The target is a nucleotidyltransferase domain-containing protein from Bacillus, possibly a single domain of it, with the sequence: MRFSPEAAALLFINRYFPECAAAFLAGSTVRGDHTSASDLDIVIIGAEEPVDRRRCFIKYEWPIEVFLYSKDSFQVFFDSDCMLGIPYLPRMCAEGIILKDMDGTARKIKVEAKQRLAEGPPPWTQSQTDNARYLITELLDDLEGSEDVAENLFTAGQLADILHEFILRTNRQWTGFGKWTIRSLRRFDEKTAAEFTEAFQHFYQSGKKEKLTSFTESIIEPWGGKLFEGYKS

The starting binder is a nanobody of 117 residues, with the sequence: QVQLAESGGGLVQPGGSLRLSCSASGGNFNFYEMGWYRQAPGKQRELVASIYSHLLEFTNYADSVKGRFTISRDNVEKRVYLEMNNLKPEDTAVYYCNAKNRFILYWGQGTQVTVSS

Backbone model:
Amino acid sequence: MRFSPEAAALLFINRYFPECAAAFLAGSTVRGDHTSASDLDIVIIGAEEPVDRRRCFIKYEWPIEVFLYSKDSFQVFFDSDCMLGIPYLPRMCAEGIILKDMDGTARKIKVEAKQRLAEGPPPWTQSQTDNARYLITELLDDLEGSEDVAENLFTAGQLADILHEFILRTNRQWTGFGKWTIRSLRRFDEKTAAEFTEAFQHFYQSGKKEKLTSFTESIIEPWGGKLFEGYKS
Amino acid sequence: QVQLAESGGGLVQPGGSLRLSCSASGGNFNFYEMGWYRQAPGKQRELVASIYSHLLEFTNYADSVKGRFTISRDNVEKRVYLEMNNLKPEDTAVYYCNAKNRFILYWGQGTQVTVSS
Repeated sequence: MRFSPEAAALLFINRYFPECAAAFLAGSTVRGDHTSASDLDIVIIGAEEPVDRRRCFIKYEWPIEVFLYSKDSFQVFFDSDCMLGIPYLPRMCAEGIILKDMDGTARKIKVEAKQRLAEGPPPWTQSQTDNARYLITELLDDLEGSEDVAENLFTAGQLADILHEFILRTNRQWTGFGKWTIRSLRRFDEKTAAEFTEAFQHFYQSGKKEKLTSFTESIIEPWGGKLFEGYKS
Repeated sequence: QVQLAESGGGLVQPGGSLRLSCSASGGNFNFYEMGWYRQAPGKQRELVASIYSHLLEFTNYADSVKGRFTISRDNVEKRVYLEMNNLKPEDTAVYYCNAKNRFILYWGQGTQVTVSS
């Protein structure tokens, strides 16, 4: 029987990264929903800028994914995540278990990460909201104006990404990427996530556009609806 | 992979203006978040401004430069700019350009900006 996630992560950092200043164990193993196929996600902060920022290992019968930073570069990536509204690093540190903390760095990061996640992302400006309305309008027009099935699959894909971002950012909520697209919507509002899923699933299964178009228009309407005439950037 | 070269630094009087430029070569410029950071002697390097412009444009400014500095980028010429107006002595620092994505961070060599009467 292999070591527990925390025990394996501690053995790993003590053996292979003994001089790191701070380390966190993150991901599904910390949330308690890991499987036999799950990775250990380990954030490591050292004194020097790493040559490789991401490294993968198989040790102690665990797949281990390591995210490497200096104190300086950690802050650059942390701030970038917050600006973009996709909080990979803040979430890993806020939810993670501190494995090592030589000088209080890990504790300070965890406190900051929890505070920033609770505050939400920076509010969108009117210009950012209008830019998103314009892009959504272009995608709706492309979808409506094309009968090319292959083109419309990718148009709908782009729409899913920007629409999820619009929903969350106009409500001061953190966004996601990949599987975290829908996970972020669910954290915000389960009903909205279900309607989103139904709208796109209906389109992908049937090719019929009305449900997707109607849903999209209902999302942007409180913000002024479709935007083309008078748009400038 | 990506190489960054800053230019436009120099000596300027308080209240003056400078325009910094950073050229990038290598990699796909359009996918990088570009930024300007500065470091004064004895201080940590700090954000001045950053910009990401793939589908939507996102910008971020340090509170100390809001309203005075403007970041912009030219994806065709692979350049990022920092327009600095109403310069103050506390803006004196080495200014660094950077380029990053989720995994990679590149820094330029830096350019000195000195604001002195």

Residues are numbered sequentially along each chain, not by an antibody convention. All structures and binding effects described here are computed predictions, and none has been measured.

The site is mostly helical. One stretch of the target presents Asp72, Ser73, Val76, Phe77, Ser80, Met83 and Leu84, mixing hydrophobic and polar side chains. In the starting model, the binder's CDR3 loop lies against the first part of this stretch and reaches target Arg53 and Arg54, while framework Arg45 forms a salt bridge with target Asp72. CDR2 covers target Met83 and Leu84 and extends to a second patch around Trp124, Leu135 and Ile162. This design serves as the current lead until a variant improves on it.

Round 1 mutates Leu55 to Ser in the binder's CDR2, where the leucine only grazes target Leu135. The prediction is essentially unchanged, and the mutation is not kept. The serine brushes target Asn131, and binder Glu33 settles against target Ser80. Since a small polar residue can replace a hydrophobic one, position 55 probably contributes little in this design.

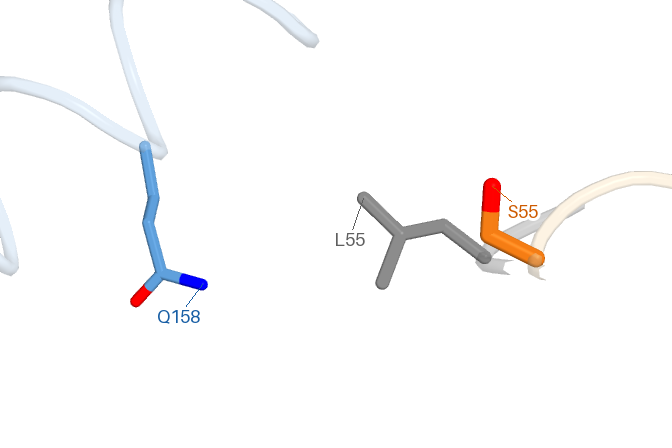
Leu55 to Ser near target Gln158, with the old side chain in gray, the new one in orange and the target in blue. In every panel, a dashed line is a polar contact in that particular model; the text follows the consensus of the predictions, so the two can differ.

Round 2 changes binder Tyr52 to Asp, replacing a CDR2 ring that rests on target Leu84. The result is a large predicted loss, and tyrosine stays. The variant cannot be placed reliably on the target, so its contacts are unknown. A short, charged side chain is a poor partner for leucine, and it probably gives up hydrophobic contact while being costly to remove from water.

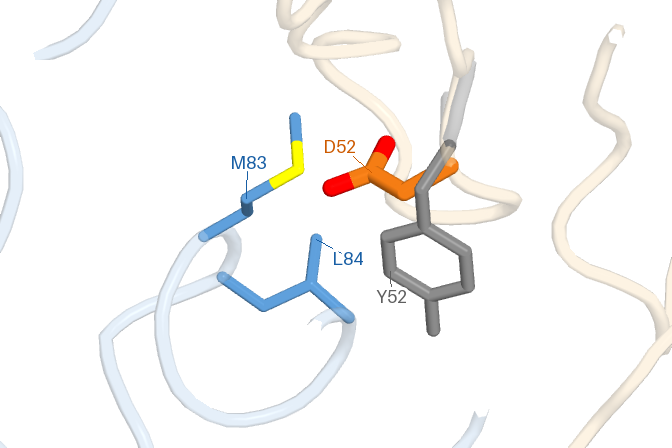
Tyr52 to Asp, with target Met83 and Leu84.

Round 3 combines two binder mutations, Tyr52 to Phe and Leu105 to Val. The tyrosine touches target Leu84, and the CDR3 leucine lies across target Ser73, Val76 and Phe77. Together they bring a large predicted loss and are dropped. No dependable binding geometry emerges. Both changes look conservative, but one removes a hydroxyl and the other shortens the side chain and moves its branch toward the backbone. Either or both could be responsible.

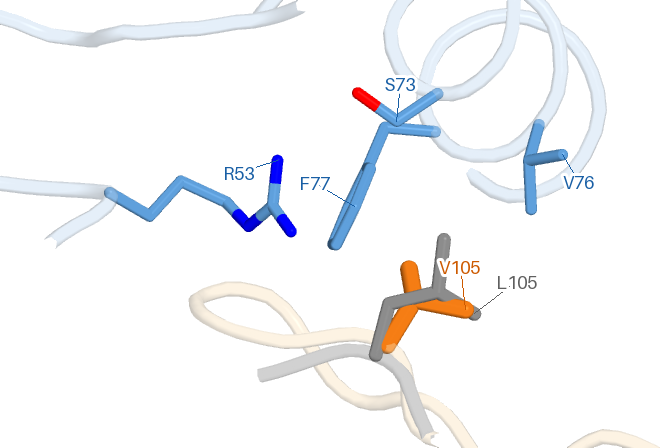
Leu105 to Val, overlaid on the current lead's pose, with target Arg53, Ser73, Val76 and Phe77.

Round 4 mutates binder Leu105 to Gly, removing the side chain that covers target Ser73, Val76 and Phe77. The predicted loss is large, and the current lead stands. The model finds no convincing arrangement for the complex. Glycine would leave the hydrophobic face of the target helix uncovered and could also make CDR3 more flexible, which suggests that the leucine acts as an anchor.

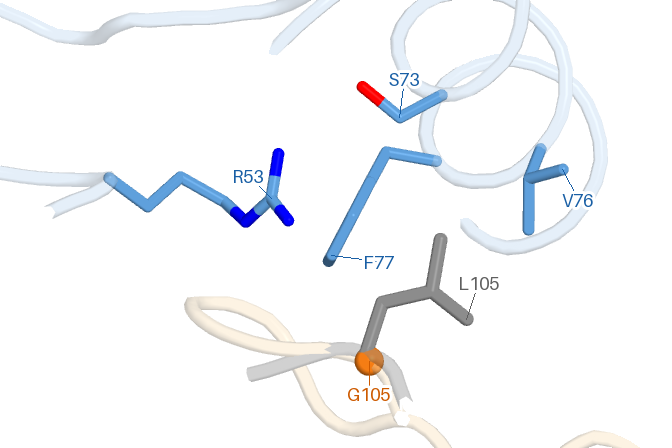
Leu105 to Gly, overlaid on the current lead's pose, with target Arg53, Ser73, Val76 and Phe77.

Round 5 pairs Leu56 to Val with Leu105 to Gly. Binder Leu56, in CDR2, nestles among target Trp124, Asn131, Ala132, Leu135 and Ile162, while Leu105 holds the helix around target Val76. A large predicted loss follows, and neither mutation is retained. The binder's placement becomes uncertain. Because the glycine alone produces a loss of this kind, the round says little about valine at position 56.

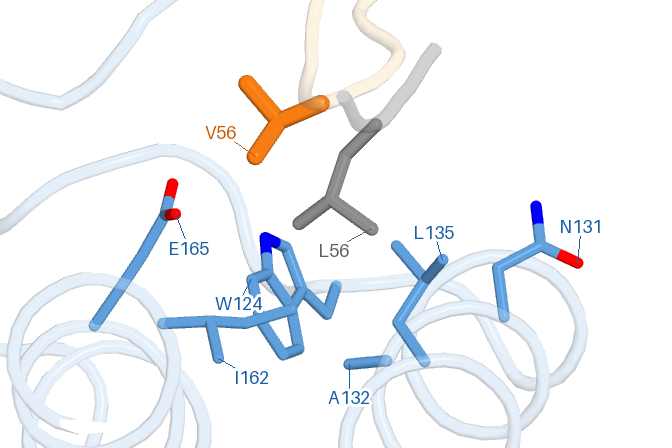
Leu56 to Val, overlaid on the current lead's pose, with target Trp124, Asn131, Ala132, Leu135, Ile162 and Glu165.

Round 6 changes binder His54 to Ser at a CDR2 position that has no consistent contact with the target. Neither a gain nor a loss is predicted, so histidine remains. The serine also finds no lasting partner, and the simplest reading is that the imidazole ring is dispensable in this design.

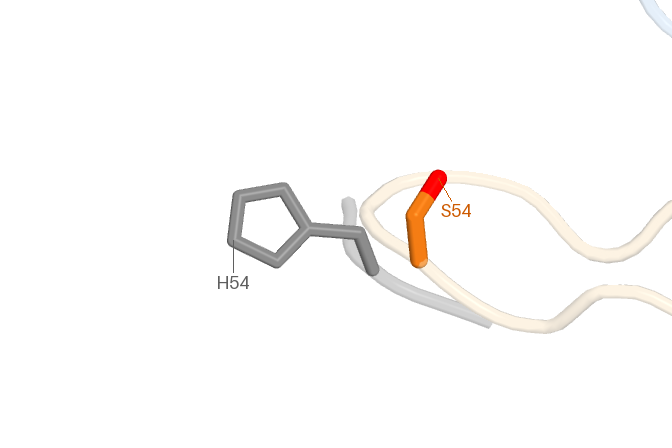
His54 to Ser, with no target residue near enough to be drawn.

Round 7 mutates Asn101 to Tyr in the binder's CDR3, where the asparagine makes only glancing contact with target Phe77. This gives a predicted loss and is set aside. An aromatic ring might in principle stack against Phe77, but the variant has no reliable modelled position. The ring may be too bulky here, or the asparagine may help to shape the loop.

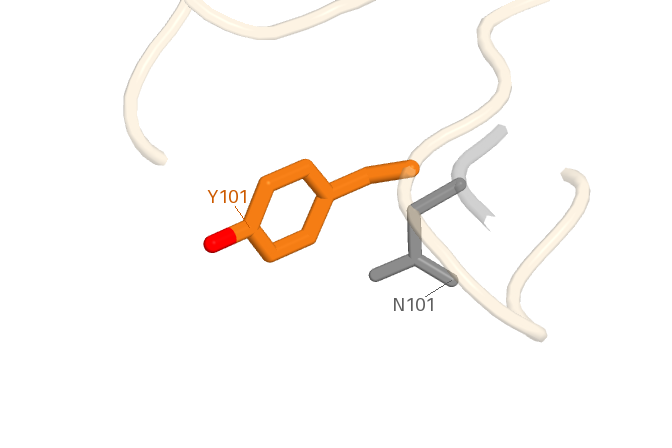
Asn101 to Tyr, with no target residue within drawing range.

Round 8 changes binder Leu105 to Ile, placing an isomer where leucine meets target Ser73, Val76 and Phe77. The variant shows a large predicted loss, and leucine is kept. No trustworthy complex is obtained. Isoleucine matches leucine in size and is similarly hydrophobic, but it branches at the beta carbon. Taken with the glycine and valine variants, this suggests that the position depends on leucine's particular shape.

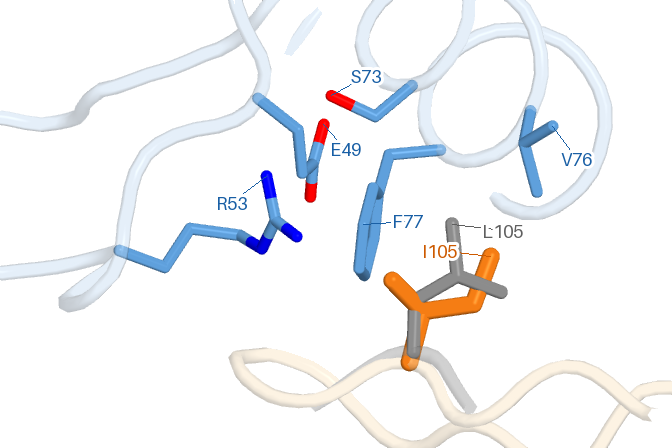
Leu105 to Ile, with target Glu49, Arg53, Ser73, Val76 and Phe77.

Round 9 mutates Glu33 to Gln in the binder's CDR1. The glutamate hydrogen-bonds to target Ser80 and lies against Met83. The outcome is a predicted gain, and the variant becomes the current lead. Glutamine keeps the hydrogen bond but gives up the Met83 contact. Elsewhere, binder Phe58 now meets target Gln128, and binder Phe103 meets target Phe67. A neutral amide is probably easier to bury than a carboxylate beside this partly hydrophobic helix, and the added aromatic contacts may reflect a small resettling of the binder.

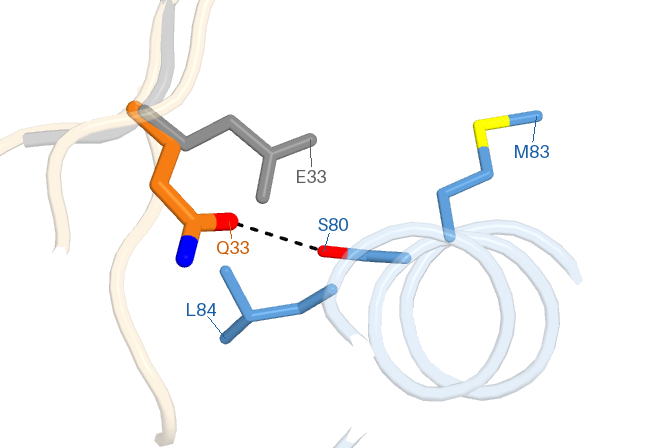
Glu33 to Gln, with target Ser80, Met83 and Leu84.

Round 10 changes binder Phe103 to Met. This CDR3 residue presses against target Arg54 and Phe67 and makes a backbone hydrogen bond to Arg53. The model returns a large predicted loss, so phenylalanine stays. The variant's contacts cannot be assigned with confidence. Methionine could form the same backbone bond, but its flexible chain probably cannot replace a rigid, flat ring against the arginine and the aromatic neighbour.

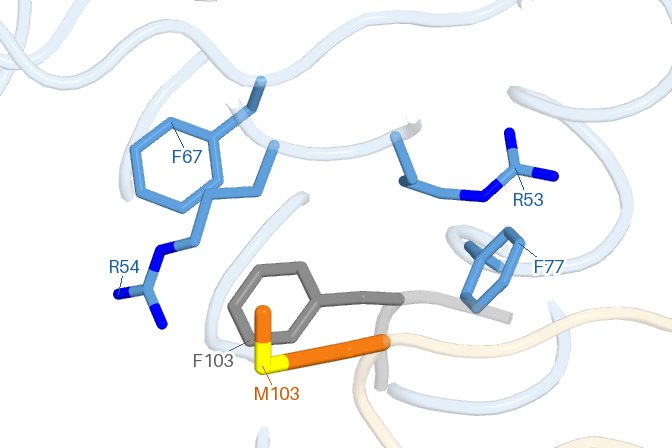
Phe103 to Met, with target Arg53, Arg54, Phe67 and Phe77.

Round 11 introduces Ser50 to Thr in CDR2 and Arg102 to Leu in CDR3. The binder's serine just reaches target Met83, and its arginine leans on target Tyr88. The pair is discarded after a large predicted loss, with no well-defined complex to inspect. Leucine may lack the reach or charge that suits arginine to a tyrosine ring, or threonine's extra methyl may crowd its surroundings. The two effects cannot be separated.

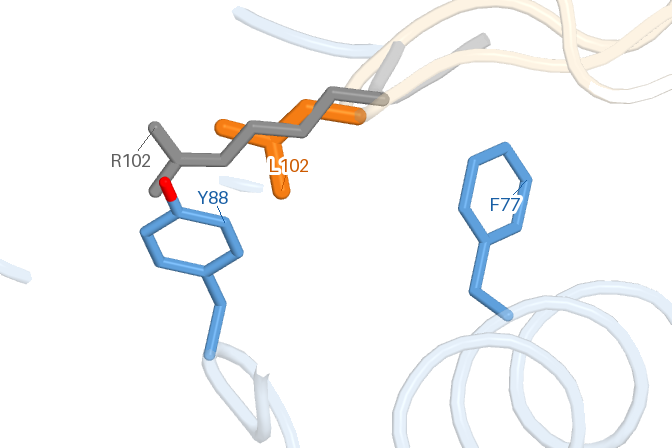
Arg102 to Leu, with target Phe77 and Tyr88.

Round 12 mutates binder His54 to Ile. In the current lead, the histidine lightly brushes target Asp161. The predicted loss is large, and histidine is retained. The variant has no secure placement, and so faint a contact does not explain the result. Serine was tolerated here, although in the starting design, so the trouble may lie in forcing a hydrophobic, beta-branched residue into this part of CDR2.

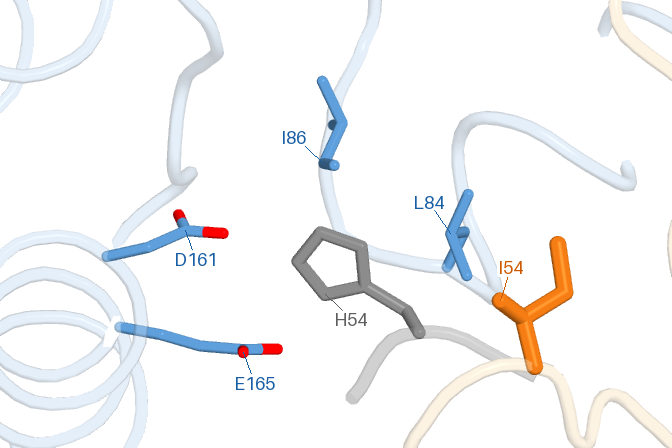
His54 to Ile, overlaid on the current lead's pose, with target Leu84, Ile86, Asp161 and Glu165.

Round 13 changes Phe58 to Ile in the binder's CDR2, where the ring now touches target Trp124 and Gln128. The prediction stays about level, and the current lead is unchanged. Isoleucine rests on target Leu84 instead. One nonpolar contact appears to compensate for those lost, so an aromatic ring does not seem essential here.

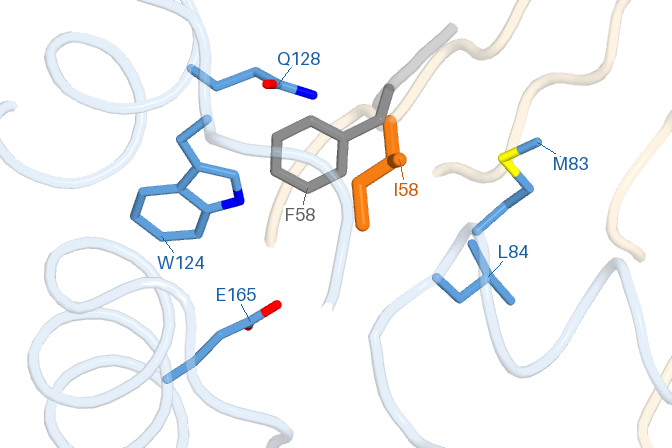
Phe58 to Ile, with target Met83, Leu84, Trp124, Gln128 and Glu165.

Round 14 mutates binder Ile104 to Glu, at a CDR3 position that only skims target Arg53 and Phe77. A predicted gain makes this the current lead, now carrying Gln33 and Glu104. The glutamate retains only a faint contact with Phe77, and binder Lys100 loses its contact with target Val76, so the contacts do not account for the gain. A charged residue may suit a largely exposed position, or the positive charge of target Arg53 and Arg54, but no salt bridge is seen.

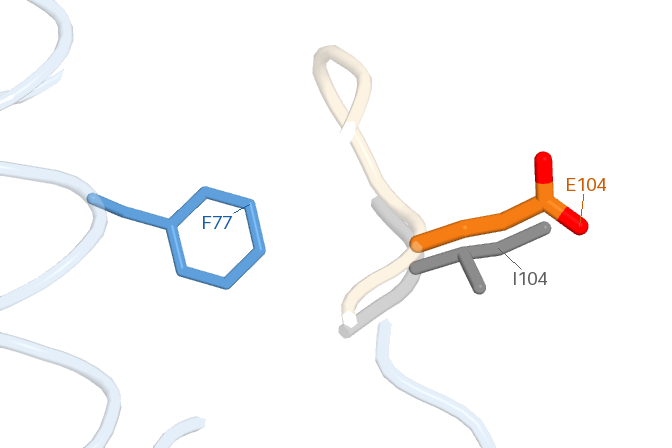
Ile104 to Glu, with target Phe77.

Round 15 combines Leu55 to Ser with Leu105 to Gly. Binder Leu55 now sits against target Asp161, and Leu105 still covers target Ser73, Val76 and Phe77. The combination produces a large predicted loss, and both leucines stay. No reliable binding mode is found. Removing the side chain at position 105 is the likely cause, given round 4, although the serine's share in this background is unknown.

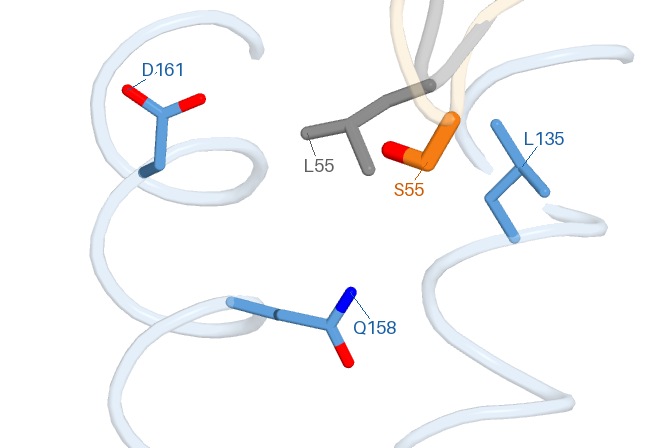
Leu55 to Ser, with target Leu135, Gln158 and Asp161.

Round 16 introduces Tyr32 to Asn in CDR1 and Leu56 to Ile in CDR2. The binder's tyrosine has no persistent target contact, while its leucine touches target Asn131, Ala132, Leu135 and Ile162. The result is a large predicted gain, and both mutations enter the current lead. Asn32 reaches target Leu84. Ile56 keeps target Asn131 and Ala132 but exchanges Leu135 and Ile162 for Trp124 and Gln128. In addition, binder Tyr52 gains contact with target Ser80 and Met83, and binder Leu55 with target Glu165. A smaller residue at 32 and a differently branched one at 56 may let both loops seat more closely, but neither mutation is tested alone, so the gain belongs to the pair.

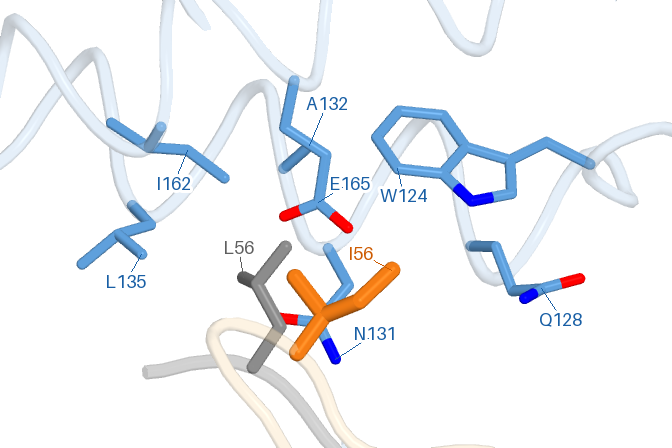
Leu56 to Ile, with target Trp124, Gln128, Asn131, Ala132, Leu135, Ile162 and Glu165.

The best design overall carries Tyr32 to Asn, Glu33 to Gln, Leu56 to Ile and Ile104 to Glu. It shows a large predicted gain over the start, and its interface is modelled with confidence. Its sequence is: QVQLAESGGGLVQPGGSLRLSCSASGGNFNFNQMGWYRQAPGKQRELVASIYSHLIEFTNYADSVKGRFTISRDNVEKRVYLEMNNLKPEDTAVYYCNAKNRFELYWGQGTQVTVSS

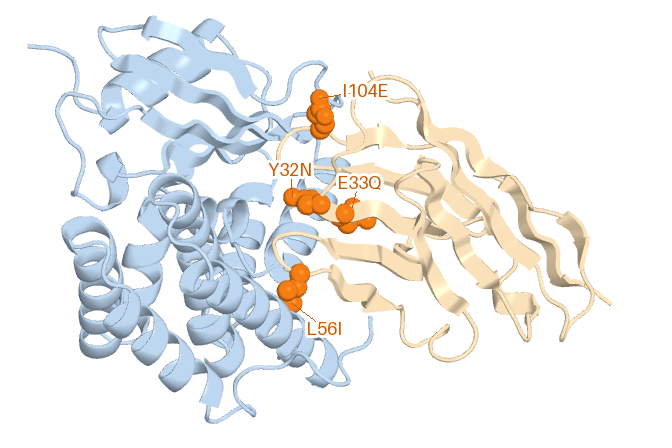
The whole final complex, with the target in pale blue, the binder in pale orange and the side chains that differ from the start as orange spheres.

Against this target, the predictions favor a binder that covers the helical stretch from Ser73 to Leu84 with closely fitted side chains. In CDR3, that means leucine at 105 against target Ser73, Val76 and Phe77, and phenylalanine at 103 against target Arg54 and Phe67. In CDR2, it means tyrosine at 52 over target Ser80, Met83 and Leu84, with hydrophobic residues at 55, 56 and 58 extending toward the second patch. The model also retains binder Arg102 on target Tyr88, a hydrogen bond from binder Lys100 to target Ser80 and the salt bridge from binder Arg45 to target Asp72, though none of these is tested on its own.

Around this core, the predictions prefer neutral glutamine at binder position 33, glutamate at 104, and Asn32 together with Ile56. Serine at 54 or 55 and isoleucine at 58 are tolerated when tried singly in earlier leads, without predicted benefit. The changes to avoid are shortening or rebranching Leu105, replacing the ring at 103 with a flexible chain, and placing aspartate at 52, isoleucine at 54 or tyrosine at 101. Thr50 combined with Leu102 is also disfavored. At the CDR3 anchors, the predictions reward the shape of a side chain, and matching its hydrophobic character is not enough.